Interviewer: The target is an Fe-S cluster protein from Candidatus Magasanikbacteria bacterium, perhaps only one domain of it. What chemical problem does this site pose?

Designer: It mixes two kinds of surface. Oily side chains and tyrosine rings want nonpolar partners and no water, while the glutamates and aspartates among them want positive charge. A binder has to serve both without putting the wrong group in the wrong place. Every effect on binding described here comes from a structure prediction model; none is measured in a laboratory.

Interviewer: Here are the two chains, each numbered from its first residue.
Target: MDDILYKEYILELHRNPLHKKVVPNAQMEAKEVNTSCGDEISVQIYSNTQGVIEDIGHQGQGCAISQAAVSLLTDFCLGKSVREVVNITDEEMVTMLGIHISYARKNCALLGLKALQHAITNTTI
Starting binder: DEALARFIREMRREDDSPHARRIVEILARIYFRVRRRLGLTDEEERQELAAALKNLFRRIIALFRR

Structure prediction before any mutation:
Amino acid sequence: MDDILYKEYILELHRNPLHKKVVPNAQMEAKEVNTSCGDEISVQIYSNTQGVIEDIGHQGQGCAISQAAVSLLTDFCLGKSVREVVNITDEEMVTMLGIHISYARKNCALLGLKALQHAITNTTI
Amino acid sequence: DEALARFIREMRREDDSPHARRIVEILARIYFRVRRRLGLTDEEERQELAAALKNLFRRIIALFRR
């Protein structure tokens, strides 16, 4: 039962992604490429003067795991502060999927997180 | 479907945030797809599916309670 549900969960998020869009007037953005599978994800963030994320989105293409992970991540981050979200750990991102993934798939799951972190850190604080 | 309706009510009582609501919507779509593909007509099988979805929801949401 659980293996079927985990597969369907990832496929559903890939089929119906959250926040896959352009963010107008984003102050923070970055793009990451996973050289192992060729996946690419960009993240765009619009925050207010208090550092709260008012709009967030992603673009790109990749495997079902990478797309599902960035959908969940961006939806979680909406309404949070950039300070909070920049500190999300690799393990927390993997846990956010709610499923076990192989070590080989871990880089796919983390691609959107790296793009988000770089979007925040690349912009002069 | 009473198993699904109970699942939705219980999860929204546990966490009614916008993110949690979107997770419940996703899991509800998965419930129907799995029920159809496996031909689950027995009430016990549907309750078992709903119970598995409750466990998945709680695992996903545990991170967001930080």

Interviewer: How does the starting binder sit?

Designer: It uses two helices. In the model, helix 2 sets I26, L27 and I30 against the target's Y9, with R22, R29, R33 and R37 pairing with the target's D75, E12 and E8. Helix 3 brings L49 and L53 to the target's L5, L56 and I60 to its Y9, and L63 and F64 to its M96 and F76. This is the first working design.

Interviewer: The first trial is I30M, in the middle of helix 2. What happens?

Designer: It scores level with the working design, which stays as it is. I30 lies against the target's L5-side neighbors E8, Y9 and E12; M30 keeps all three and adds L5 itself. Both side chains are nonpolar, which probably explains why the exchange is nearly neutral.

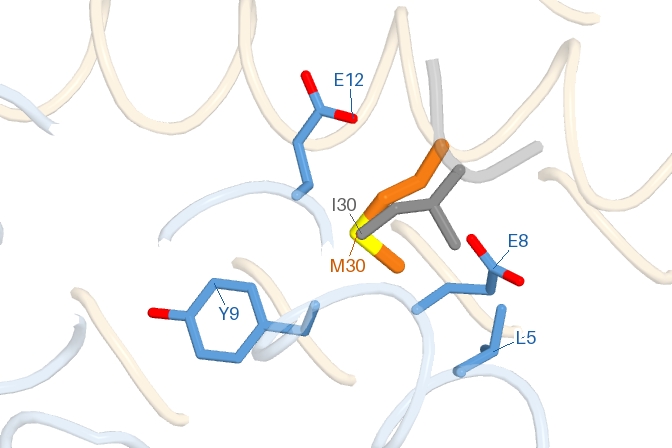
Binder substitution I30M with target residues L5, E8, Y9 and E12; the old side chain is gray, the new one orange and the target blue. Only one of the repeated predictions is pictured each time, with dashes for its possible hydrogen bonds; a bond that most other predictions lack is treated as absent in the text.

Interviewer: Next, I26D on helix 2 together with I60L on helix 3.

Designer: The pair is predicted to diminish binding by a large margin, so the working design is unchanged. I26 touches the target's Y9, E12 and L13. D26 keeps only E12, and there two negative charges sit close together, a likely source of the loss. L60 still meets Y9, as I60 does. Nearby, H19 and R22 also lose contact with the target's D75. Since the two substitutions come together, the blame can't be assigned for certain.

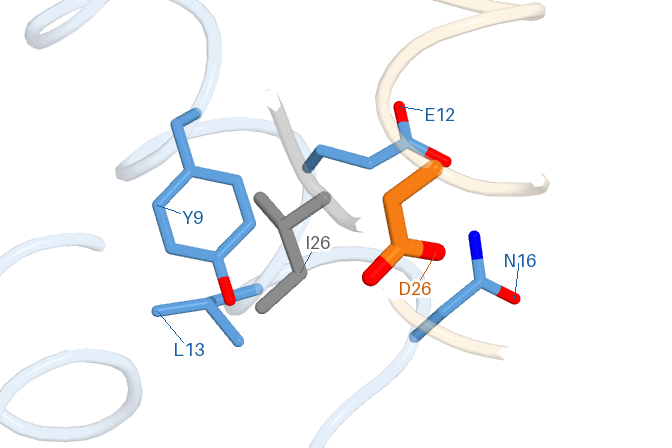
Binder substitution I26D with target residues Y9, E12, L13 and N16.

Interviewer: Then L27R, a single substitution on helix 2.

Designer: The modelled interaction gets much weaker, and the working design stands. L27 rests on the target's Y9; R27 makes no lasting contact with the target at all. The binder's R59 also loses its side-chain hydrogen bond to the backbone of the target's G98. Trading an oily group for a charged one beside a tyrosine ring is the probable problem, and here nothing else is changed.

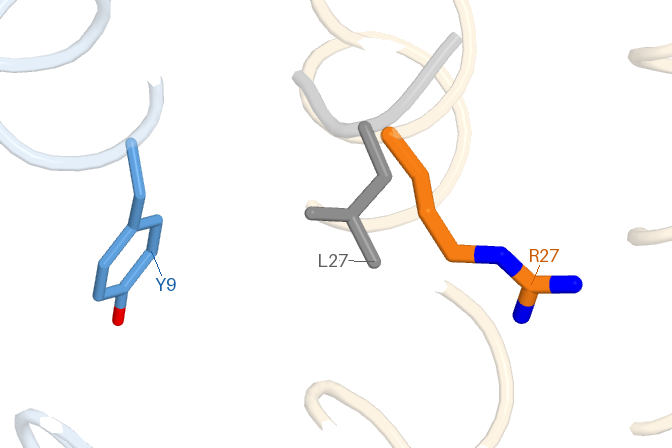
Binder substitution L27R with target residue Y9.

Interviewer: Four at once now: H19K, I26G, L49I and I60M.

Designer: Far below the working design, which is kept. The model doesn't settle on a placement for this variant, so its contacts can't be read. What is at stake is clear from the working design: H19 hydrogen-bonds to the target's D75, I26 and I60 cover its Y9, and L49 meets its L5. Glycine has no side chain to cover anything with, so I26G may contribute, but the trial doesn't isolate it.

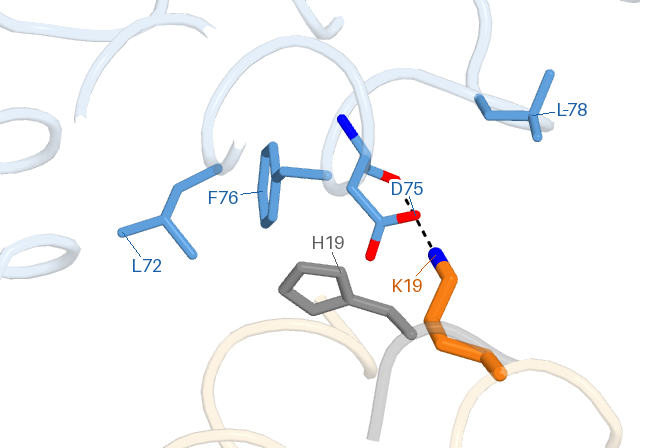
Binder substitution H19K with target residues L72, D75, F76 and L78.

Interviewer: Another set of four: I23V and I26F on helix 2, A52Q and L63F on helix 3.

Designer: Predicted binding drops sharply, and the working design remains. That is surprising from the contacts. F26 keeps the target's Y9, E12 and L13, and F63 keeps E92 and M96 while adding F76. Q52 makes the same faint contacts as A52, and V23 loses only a slight touch on Y9 and L72. R37 does move near the target's K7, where like charges meet, but that seems a small matter beside so large a drop. The contacts don't explain it.

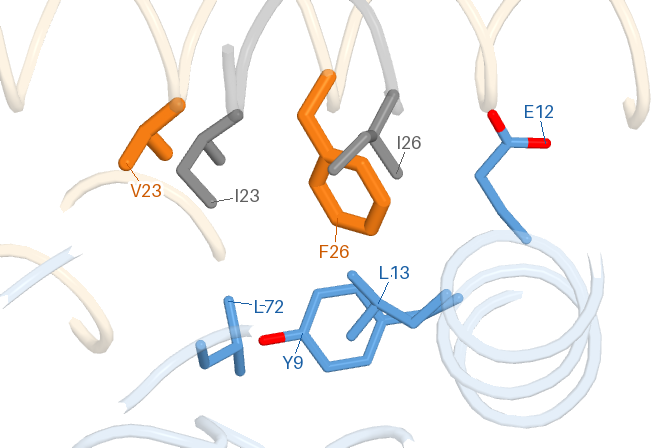
Binder substitutions I23V and I26F with target residues Y9, E12, L13 and L72.

Interviewer: Now L53A and I60V, both on helix 3.

Designer: This pair is predicted to boost binding, and it becomes the working design. A53 only grazes the target's L5, where L53 rests firmly on it, while V60 still meets Y9. In return, I30 reaches L5, L49 reaches M1 and A52 reaches D2. Perhaps the smaller side chains let their neighbors come closer. Which of the two matters more is not separated.

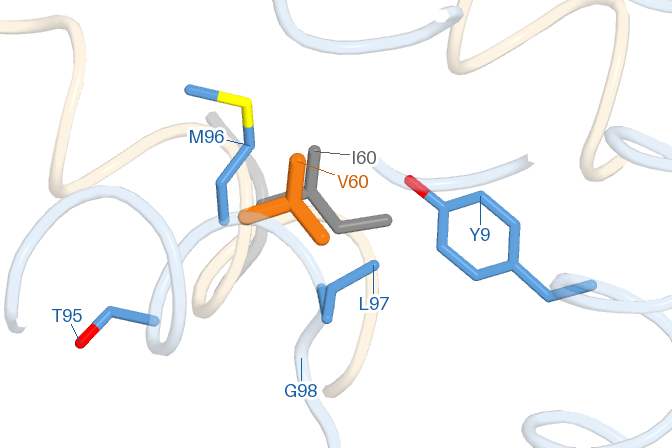
Binder substitution I60V with target residues Y9, T95, M96, L97 and G98.

Interviewer: R37L comes next, near the end of helix 2.

Designer: No real change in the score, so the working design stays. R37 forms a salt bridge with the target's E8, and L37 merely brushes that residue. Elsewhere, L38 gains the target's I4, while L63 loses M96 and R66 loses its salt bridge with E92. The level result suggests that this particular charge pair adds little.

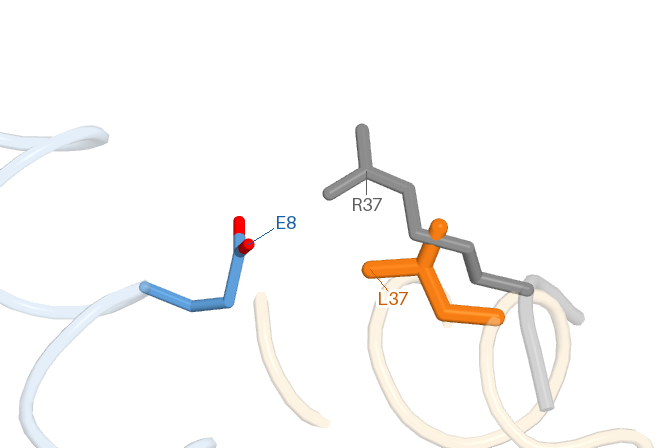
Binder substitution R37L with target residue E8.

Interviewer: What about N55Q on helix 3 with R66N in the final loop?

Designer: The two together score about the same as the working design, and they are not carried forward. Q55 grazes the target's D2 just as N55 does. R66 has a salt bridge with the target's E92; N66, being uncharged, can't form one and makes no lasting contact. That bridge, too, appears to be worth little in the prediction.

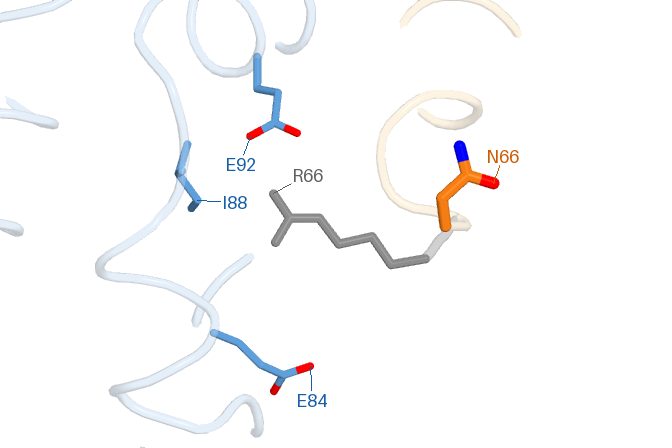
Binder substitution R66N with target residues E84, I88 and E92.

Interviewer: Then R22Q, R33Q, A53H and V60M.

Designer: The result falls far below the working design, which is retained. Once more the model finds no placement it trusts, so the new contacts stay unknown. In the working design, R22 pairs with the target's D75, and R33 pairs with E8 and E12 despite lying close to the positive R15. Glutamine is polar but carries no charge, so losing both arginines is a plausible cause. A53H and V60M could share it.

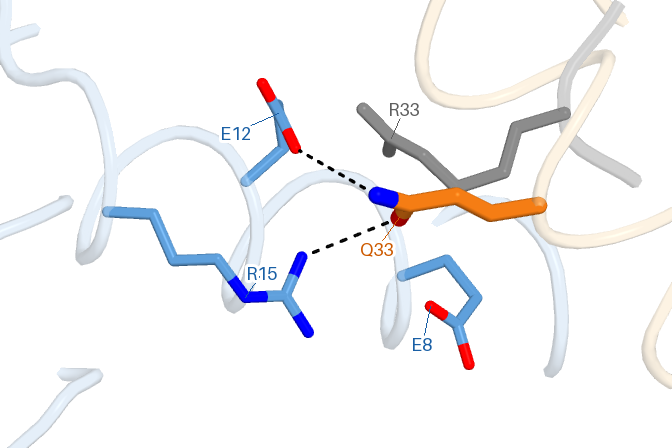
Binder substitution R33Q with target residues E8, E12 and R15.

Interviewer: V34I on helix 2 and L56F on helix 3?

Designer: Predicted binding holds steady, and the working design doesn't change. I34 keeps the target's I4 and E8 and adds L5. F56 keeps Y9 but exchanges Y6 for G98. Against that, A52 loses D2, R59 loses its packing on G98, and V60 loses Y9. Nonpolar groups replace nonpolar groups here, and the gains and losses may roughly cancel.

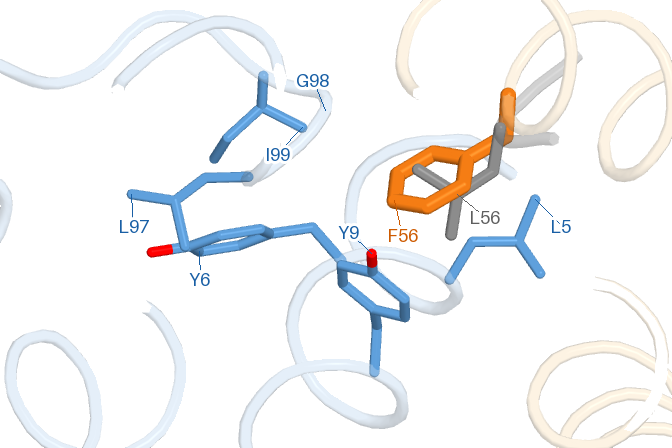
Binder substitution L56F with target residues L5, Y6, Y9, L97, G98 and I99.

Interviewer: The two arginines return, this time as R22Y and R33F.

Designer: The modelled interaction is much weaker, and the working design holds. There is again no trustworthy placement from which to read contacts. Only the arginines change in this trial, and both new side chains are aromatic and uncharged. Neither can replace a salt bridge to the target's D75, E8 or E12, which probably accounts for much of the loss. How it divides between the two positions remains open.

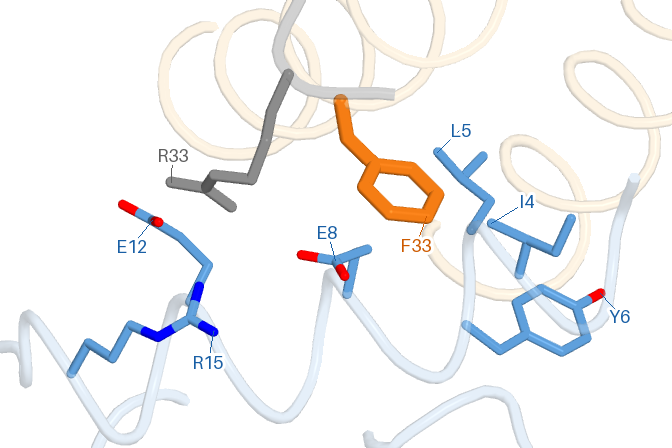
Binder substitution R33F, laid onto the earlier design's pose, with target residues I4, L5, Y6, E8, E12 and R15.

Interviewer: I30V, alone.

Designer: It scores above the working design and replaces it. V30 touches the same target residues as I30: L5, E8, Y9 and E12. Elsewhere there are only losses: R33 gives up its salt bridge with E8 but keeps E12, F64 leaves M96, and R66 leaves E92. The contact list therefore doesn't account for the gain. A slightly smaller side chain may simply fit better, but that is a guess.

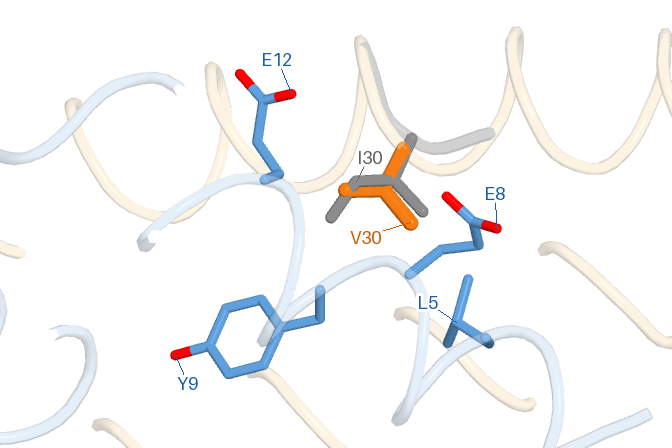
Binder substitution I30V with target residues L5, E8, Y9 and E12.

Interviewer: Four on helix 3: E45D, L56S, F64L and R65Q.

Designer: Together they are predicted to diminish binding, and the working design stays. S56 only brushes the target's L5 and Y6, whereas L56 packs against Y6, Y9 and G98. L64 keeps F76 and picks up M96, D45 grazes M1 as E45 does, and position 65 has no lasting contact either way. The small, polar serine is the likeliest weak point, though the trial doesn't prove it.

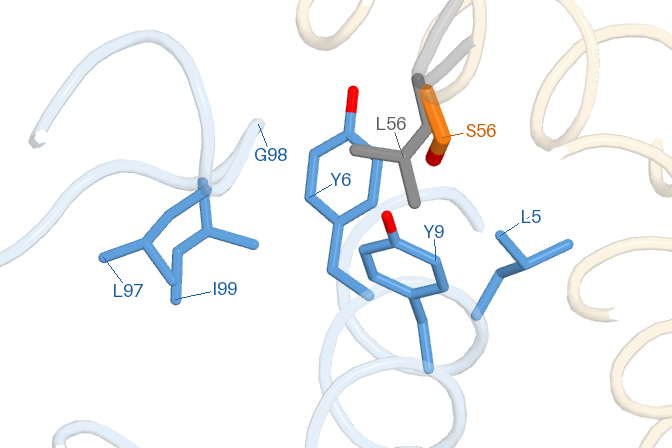
Binder substitution L56S with target residues L5, Y6, Y9, L97, G98 and I99.

Interviewer: I26V, by itself.

Designer: Level with the working design, so nothing is carried forward. V26 keeps the target's Y9 and trades E12 for L13. Valine is as nonpolar as isoleucine, only a little smaller, which fits a result this close.

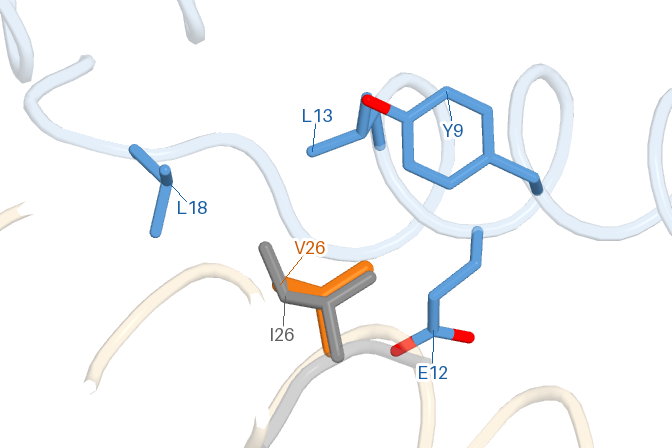
Binder substitution I26V with target residues Y9, E12, L13 and L18.

Interviewer: Now two valines go back to isoleucine: V30I and V60I.

Designer: The pair scores below the working design, which keeps both valines. I30 and I60 touch the same target residues as the valines do. R33 even regains its salt bridge with the target's E8, while L56 loses G98. Contacts alone don't explain the drop, but it agrees with the earlier gains when these positions become valine. Slightly too much bulk is a possible reason.

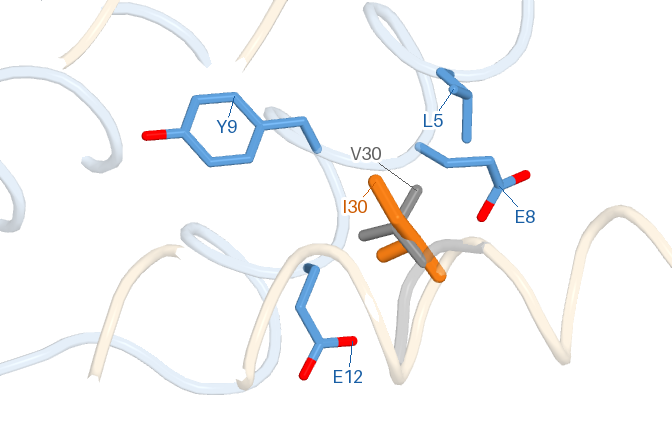
Binder substitution V30I with target residues L5, E8, Y9 and E12.

Interviewer: D15L in a loop, I26V and F32R on helix 2, and A52I on helix 3.

Designer: The modelled interaction gets stronger, and all four enter the working design. I52 has the clearest new contacts: A52 meets only the target's D2, while I52 meets M1, D2, L5 and Y6. A larger nonpolar side chain among mostly nonpolar neighbors probably helps. I26V is neutral when tried alone, and positions 15 and 32 have no lasting target contact before or after. Even so, A52I is never tested by itself, so its credit is provisional.

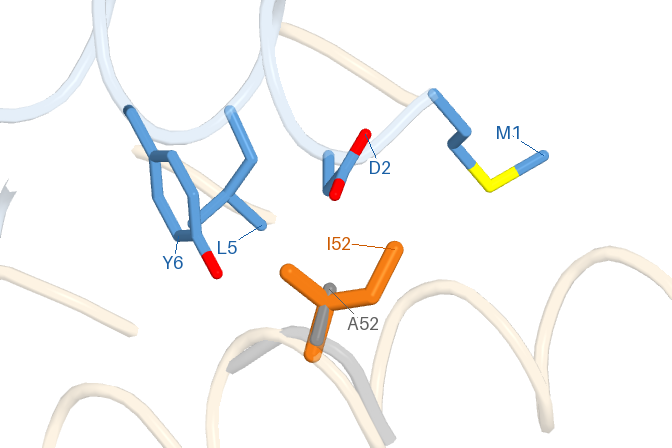
Binder substitution A52I with target residues M1, D2, L5 and Y6.

Interviewer: And L38H, E45M, V60D and F64L?

Designer: Predicted binding falls a long way, and the working design stands. H38 still packs against the target's I4. M45 loses a faint touch on M1. V60 lies lightly beside Y9, L72, M96, L97 and G98, and D60 has no lasting contact. L64 loses both F76 and K80. A charged aspartate suits such mostly nonpolar surroundings badly, so V60D is a reasonable suspect, with the loss of the F64 ring another.

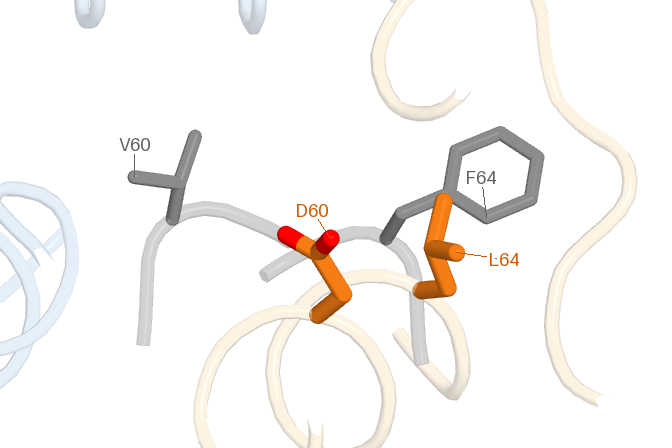
Binder substitutions V60D and F64L, with the old binder laid onto the new pose and no target residue close enough to be drawn.

Interviewer: Where does that leave the overall best?

Designer: It is the design that takes in D15L, I26V, F32R and A52I, on top of L53A, I60V and I30V. It scores far above the starting binder, and the model is confident of its interface. Whether it really binds is unknown.
Final binder: DEALARFIREMRRELDSPHARRIVEVLARVYRRVRRRLGLTDEEERQELAAIAKNLFRRVIALFRR

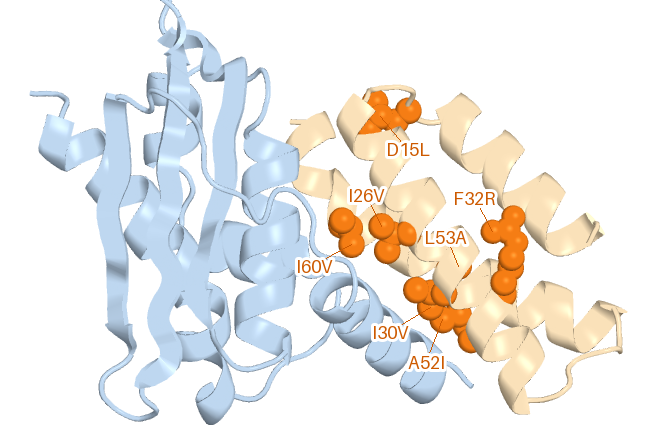
The whole final complex, with the target in pale blue, the binder in pale orange and the side chains that differ from the start as orange spheres.

Interviewer: So what does this target want from a binder?

Designer: The predictions favor a nonpolar seam facing the target's Y9. Binder position 27 should stay nonpolar, since arginine alone there costs a great deal. Position 26 accepts isoleucine or valine equally; aspartate, glycine and phenylalanine appear only in sets that do badly. Position 30 favors valine, with isoleucine and methionine close to each other behind it. Position 60 also seems to suit valine, although it never changes alone, and aspartate there belongs to a set that fails badly.

On helix 3, isoleucine at position 52 looks useful against the target's M1, L5 and Y6, and alanine at 53 goes with a gain. Position 56 tolerates leucine or phenylalanine, while serine looks doubtful. Keeping phenylalanine at 64 seems prudent, as leucine occurs only in losing sets.

Charge matters selectively. Keep arginine at 22 and 33, facing the target's D75 and E12; replacing both is costly each time, even when nothing else changes. The arginines at 37 and 66 look dispensable. Avoid placing negative charge near the target's E12. And don't simply count contacts: some variants keep or gain them and still score lower.